# Tuning a minibinder against a Lacrimispora phage tail protein

The target is a phage tail protein from Lacrimispora, possibly a single domain of it.

Target sequence: STAWYNAPSPLISQCPGFTHAVYKKEKKEEFFMDPYIGQIQLFPYNFEPRGWILCDGRSLQVMQNQALYSLIGTTFGGNGTTTFNIPDLRNANPLAMTNQMKYYIAAQGLYPQRS

The binder has 63 residues and contacts the target mainly through two helices.

Starting sequence: DEEGGVKMTEAMLERNVRIVTESMKEAVKKAREKGKSEEYIEFIREFFKRRIDMVYYHFYVLN

Modelled complex:
């Protein structure tokens, strides 16, 4: 949408002569690394973006989500053998945001390292 | 491997940016009604600006 070329955005408004190609390159290089597995983020989506699962409290299969399981275990439920749960954050609204923004947990990404 | 993944259309991008923008405005309004500091308001703005950046990243880079 052309509206964002004229809207005050900290990164967009500071990039005179901005184009979609310049925006894409700068954003890729400056701000976006793969998420850490288990990271929770707030997004406005009505679908699950690649590698993210809506935090709706569902049970996941351990065999299909081994990395996430190794990090959160059965903290939010599940039998710990074949299943484990993700958190249910559907009613969490820490900044008085609209109900259209939702929390998602990263099921794919970088595995956190210990020092 | 992206089997069955949903691709964000331009219409979805516009919707998602609008939702984040509207959410920021609502959060700022409520914060001002509660008498929060300008530092708190700036935190809200920076938080939502990062969300907008991520929506654009998902559209232009991961899509």
């Amino acid at each position: 949408s052309t509206a964002w070329y004229n809207a005050p955005s900290p990164l967009i408004s500071q990039c005179p002569g901005f184009t979609h190609a310049v925006y894409k390159k700068e954003k890729k290089e400056e701000f976006f690394m793969d998420p850490y597995i288990g990271q929770i983020q707030l997004f406005p989506y009505n679908f699950e973006p690649r590698g993210w699962i809506l935090c709706d409290g569902r049970s996941l299969q351990v065999m299909q989500n081994q990395a996430l399981y190794s990090l959160i275990g059965t903290t939010f439920g599940g039998n710990g053998t074949t299943t484990f749960n993700i958190p249910d954050l559907r009613n969490a609204n820490p900044l008085a945001m609209t109900n259209q923004m939702k929390y998602y947990i990263a099921a794919q990404g970088l595995y956190p390292q210990r020092s | 491997d992206e089997e069955g993944g949903v691709k964000m259309t331009e219409a979805m991008l516009e919707r998602n940016v609008r939702i984040v923008t509207e959410s920021m405005k609502e959060a700022v309004k409520k914060a001002r009604e509660k008498g929060k500091s300008e530092e708190y308001i700036e935190f809200i703005r920076e938080f939502f600006k990062r969300r907008i950046d991520m929506v654009y990243y998902h559209f232009y880079v991961l899509n």

The site centers on target strand residues Gln41, Leu42 and Phe43, the following loop from Pro44 to Arg50, and a second loop that includes Leu95 through Met101. It offers both nonpolar side chains and hydrogen-bonding groups.

All structures and outcomes here come from prediction rather than measurement, and real binding may differ. Each trial mutates the parent sequence, the best design so far. Residues belong to the binder unless labeled as the target's.

## Trial 1: Ala27Val/Asp53Ser

Ala27Val/Asp53Ser reduces predicted binding. On helix 1, Val27 touches target Ile12 where alanine touched target Leu95. On helix 2, Ser53 gives up a salt bridge to target Lys27. The binder shifts, and Arg15 loses its hydrogen bond to the backbone of target Pro44. Either mutation could be responsible.

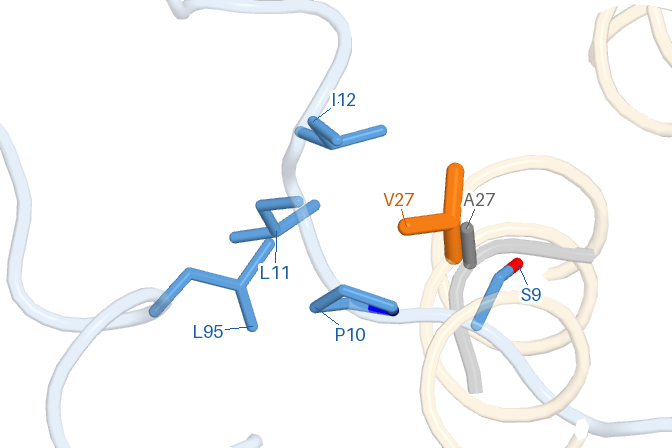
Ala27Val near target Ile12 and Leu95, with the old binder overlaid on the new pose, the old side chain gray, the new one orange and target residues blue. Only one of the repeated predictions is pictured each time, with dashes for its possible hydrogen bonds; the text counts only contacts that most of the models share.

## Trial 2: Ser23Asn/Leu62Glu

With Ser23Asn/Leu62Glu, predicted binding is greatly reduced. In the parent sequence, Ser23 on helix 1 rests against target Met101, and Leu62 on helix 2 grazes target Arg50. The variant cannot be placed reliably, so its contacts offer no explanation.

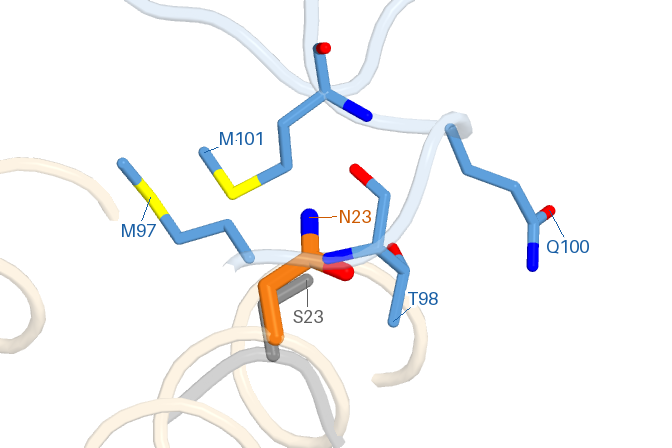
Ser23Asn overlaid on the earlier pose, near target Met97, Thr98 and Met101.

## Trial 3: Ile19Thr

Ile19Thr alone sharply reduces predicted binding. Ile19, on helix 1, lies against target Pro44 and Gln100. Threonine is smaller and more polar, so it probably fills this spot poorly, although the variant's placement is too uncertain to confirm that.

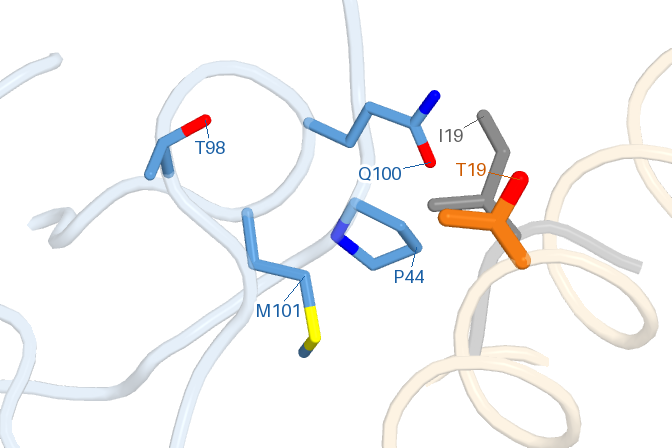
Ile19Thr beside target Pro44, Gln100 and Met101.

## Trial 4: Met24Glu/Val61Tyr

Predicted binding is reduced by Met24Glu/Val61Tyr. Beforehand, Met24 has no consistent partner and Val61 touches target Lys28. Afterward, no dependable arrangement emerges, leaving both the added charge and the bulkier ring as possible causes.

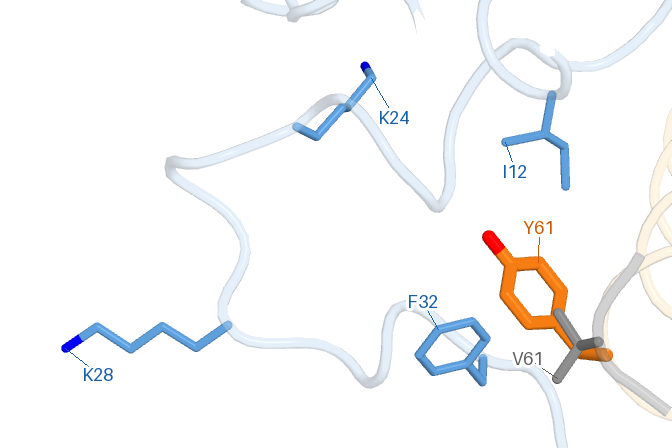
Val61Tyr near target Lys24, Lys28 and Phe32.

## Trial 5: Glu2Asn/Met54Gln

Glu2Asn/Met54Gln leaves predicted binding essentially unchanged. In the opening loop, position 2 loses its salt bridge to target Arg50, perhaps offset by a new backbone hydrogen bond from Asp1 to that residue. Gln54, similar in length to methionine, stays against target Phe43 while trading target Gln41 for Phe32.

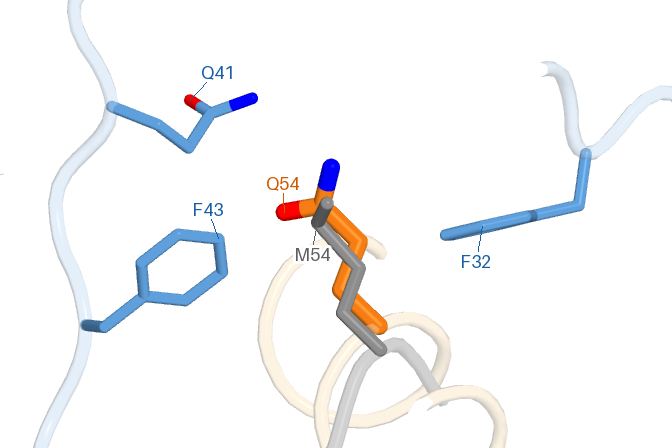
Met54Gln among target Phe32, Gln41 and Phe43.

## Trial 6: Arg15Gln/Arg51Thr

The pair Arg15Gln/Arg51Thr reduces predicted binding. Arg15 and Arg51 donate hydrogen bonds to the target backbone at Pro44 and Leu42, respectively. In the shifted pose, Gln15 has no stable contact and Thr51 keeps only a hydrogen bond to target Gln41. The shorter side chains probably cannot reach that backbone.

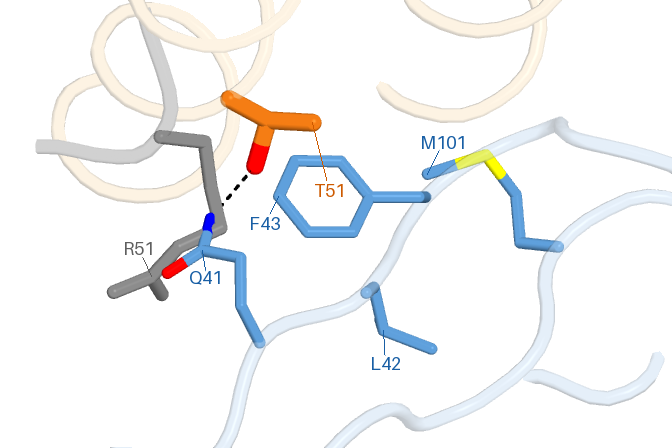
Arg51Thr beside target Gln41, Leu42 and Met101.

## Trial 7: Asn16Ala

Asn16Ala improves predicted binding, and this variant replaces the starting design as the parent sequence. Asn16, on helix 1, touches target Pro44 and Tyr45 without hydrogen bonding to either, while alanine touches only the tyrosine. The binder resettles, adding hydrogen bonds from Arg15 to target Gln100 and from Tyr57 to target Asp34. A small methyl group plausibly suits these rings better than a polar amide does.

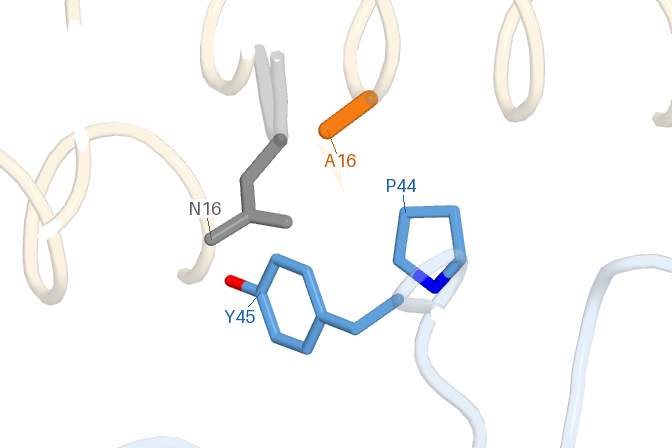
Asn16Ala next to target Pro44 and Tyr45.

## Trial 8: Glu22Tyr/Arg45Asn

Predicted binding stays about the same with Glu22Tyr/Arg45Asn, so neither is kept. Tyr22 reaches target Thr98 where glutamate had no regular partner, and position 45 still only brushes the target's N-terminus. Arg15 loses its bond to target Gln100, which may cancel any gain.

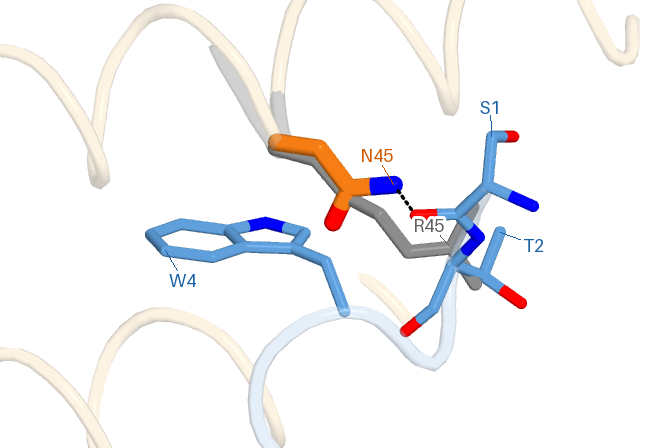
Arg45Asn near target Ser1, Thr2 and Trp4, with the old binder overlaid on the new pose.

## Trial 9: Phe47Met/Val55Met

Phe47Met/Val55Met brings a large reduction in predicted binding. On helix 2 of the parent sequence, Phe47 covers target Leu42, and Val55 meets target Pro44 and Tyr45. The variant has no trustworthy pose. Since methionine is also nonpolar, shape may matter at one or both positions.

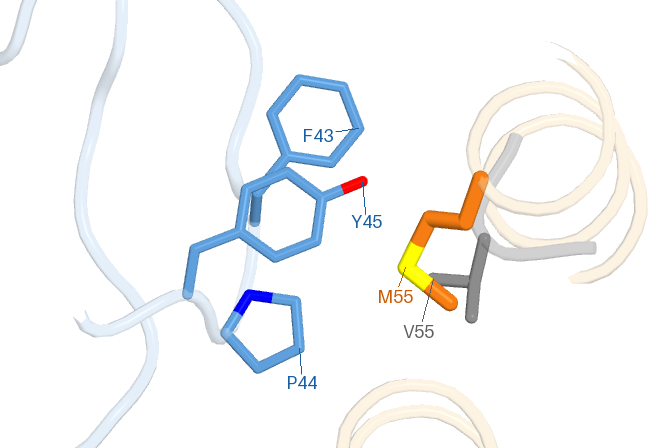
Val55Met beside target Phe43, Pro44 and Tyr45.

## Trial 10: Glu22Lys/Phe47Glu

Glu22Lys/Phe47Glu strongly reduces predicted binding. Position 22 makes no lasting contact with either charge. Glu47 loses the contact with target Leu42, while Ser23 and Phe48 both leave target Met101. Replacing a ring with a charge beside leucine is the likelier cause, though it is not tested alone.

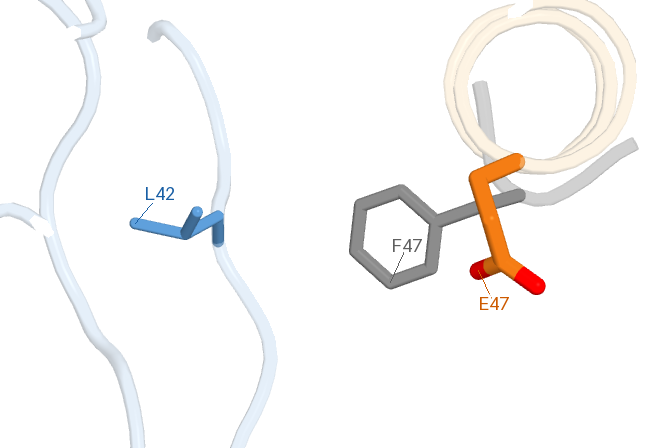
Phe47Glu near target Leu42.

## Trial 11: Asp53Asn

Asp53Asn makes no appreciable difference to predicted binding and is not retained. In the current parent sequence, Asp53 touches target Met33 and no longer has its salt bridge, which may explain why the charge is dispensable. Asn53 touches target Phe31 instead.

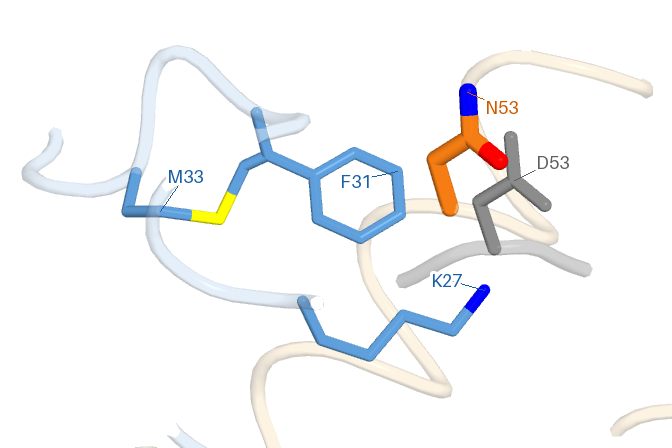
Asp53Asn near target Lys27, Phe31 and Met33.

## Trial 12: Glu3Tyr/Arg51Phe

With Glu3Tyr/Arg51Phe, predicted binding is reduced. Loop position 3 exchanges target Arg50 for a patch that includes target Ile53 and Gln108. Phe51 stays against target Leu42 and Met101, but its ring cannot make arginine's hydrogen bond to target Gln41. Arg15 also loses its bond to target Pro44. These losses may outweigh the new packing.

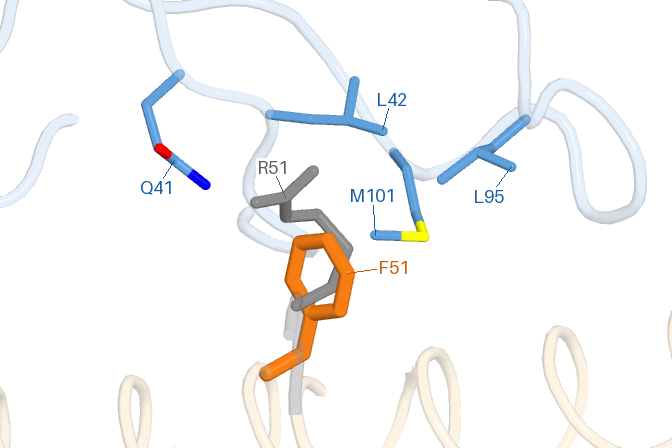
Arg51Phe among target Gln41, Leu42, Leu95 and Met101.

## Trial 13: Met12Val/Phe48Trp

Predicted binding is greatly reduced by Met12Val/Phe48Trp. Position 12 still meets target Phe47 and position 48 still meets target Met101, so their own contacts explain little. Elsewhere, Arg15 loses its bonds to target Pro44 and Gln100, suggesting that a change in side-chain size disturbs the surrounding fit.

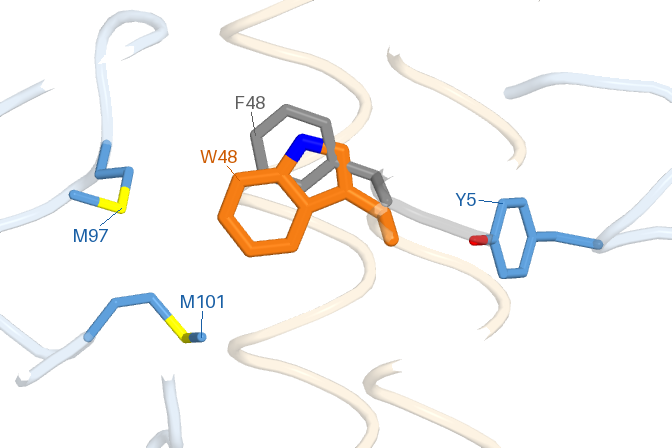
Phe48Trp near target Tyr5, Met97 and Met101.

## Trial 14: Glu26Leu/Asp53Glu

Glu26Leu/Asp53Glu improves predicted binding, and both mutations enter the parent sequence. Position 26, on helix 1, still touches target Met97, now with a nonpolar side chain that should suit methionine better. The longer Glu53 reaches target Phe18 instead of Met33, and Met24 gains contact with target Trp4. The two mutations' contributions cannot be separated.

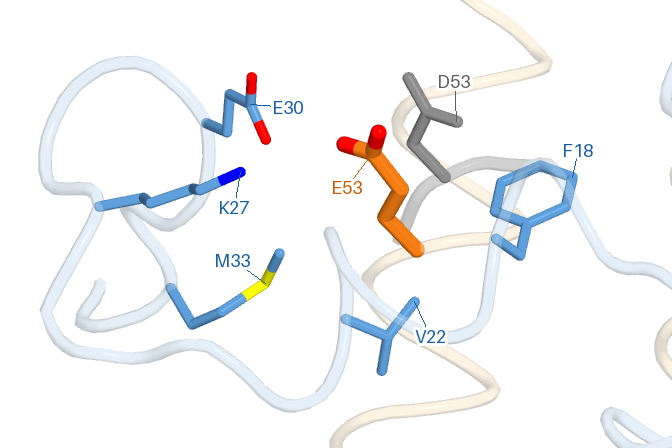
Asp53Glu near target Phe18, Lys27 and Met33.

## Trial 15: Val17Ile/Ser23Asn

Predicted binding is improved with Val17Ile/Ser23Asn, and both are carried forward. As the pose shifts, position 17 loses contact with target Pro10. Where serine touched only target Met101, Asn23 also meets target Met97 and Thr98, hydrogen bonding to that threonine's backbone and side chain.

These bonds are a plausible source of the gain. Yet Ser23Asn also appears in the poorly performing pair of trial 2, so the accompanying mutation or the surrounding sequence evidently matters.

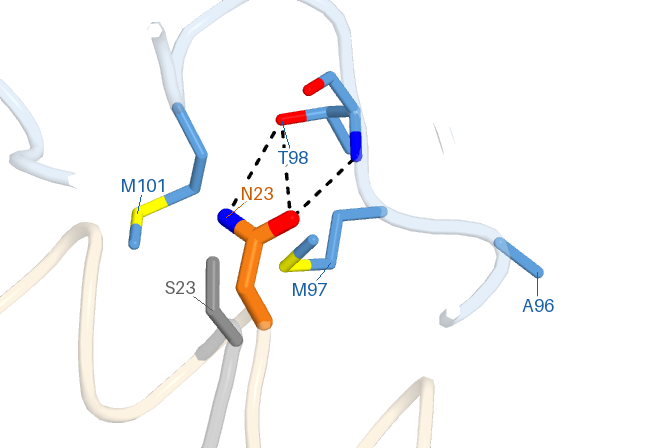
Ser23Asn beside target Ala96, Met97, Thr98 and Met101.

## Trial 16: Ala27Ser/Tyr60Trp

Ala27Ser/Tyr60Trp improves predicted binding and is kept. Ala27 only skims target Leu95, whereas serine's small hydroxyl bonds to its backbone. Trp60 gives up tyrosine's contacts with target His20 and Lys24 and just grazes target Lys25. The binder shifts, and Arg51 regains its bond to the backbone of target Leu42. The contacts point toward serine, but neither mutation is tested alone.

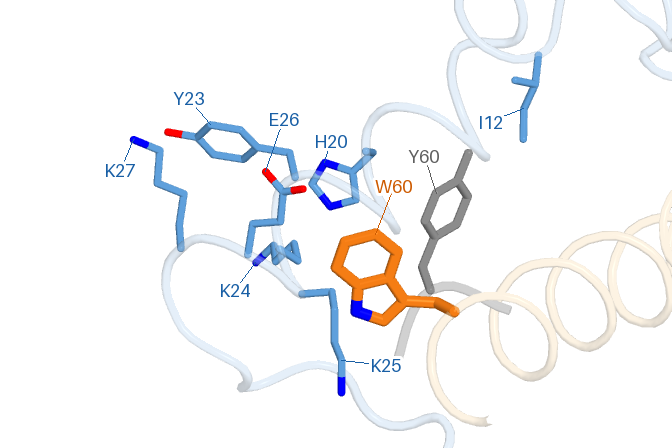
Tyr60Trp near target His20, Lys24 and Lys25.

## The resulting design

The best design overall is Asn16Ala/Val17Ile/Ser23Asn/Glu26Leu/Ala27Ser/Asp53Glu/Tyr60Trp. Its predicted binding is greatly improved over the start, and its interface is modelled with confidence.

Final sequence: DEEGGVKMTEAMLERAIRIVTENMKLSVKKAREKGKSEEYIEFIREFFKRRIEMVYYHFWVLN

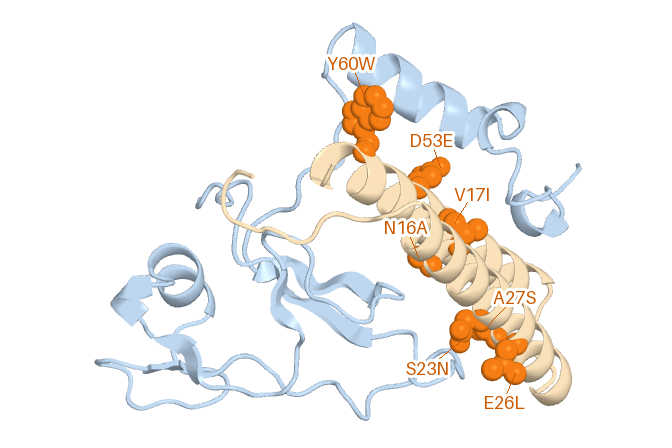
The final complex, with the target pale blue, the binder pale orange and side chains that differ from the start as orange spheres.

## What this target wants from a binder

The predictions favor closely fitted nonpolar side chains at the center: Ala16, Ile19, Val20 and Val55 over target Pro44 and Tyr45, and binder Phe47 against target Leu42 and Leu95. Single mutations support alanine at 16 and isoleucine at 19; the rest is inferred from pairs and contacts.

Around that center, they favor hydrogen bonds to the target's backbone. Long arginines at 15 and 51 reach target Pro44 and Leu42, while the shorter Asn23 and Ser27 engage target Thr98 and Leu95, with Leu26 against target Met97. Position 53 accepts aspartate, asparagine or glutamate, and the charge at position 2 appears optional.

The predictions disfavor a small polar residue at 19. With less certainty, they also argue against a charge at 47, replacing the arginines at 15 and 51, and reshaping the nonpolar side chains at 12, 47, 48 and 55.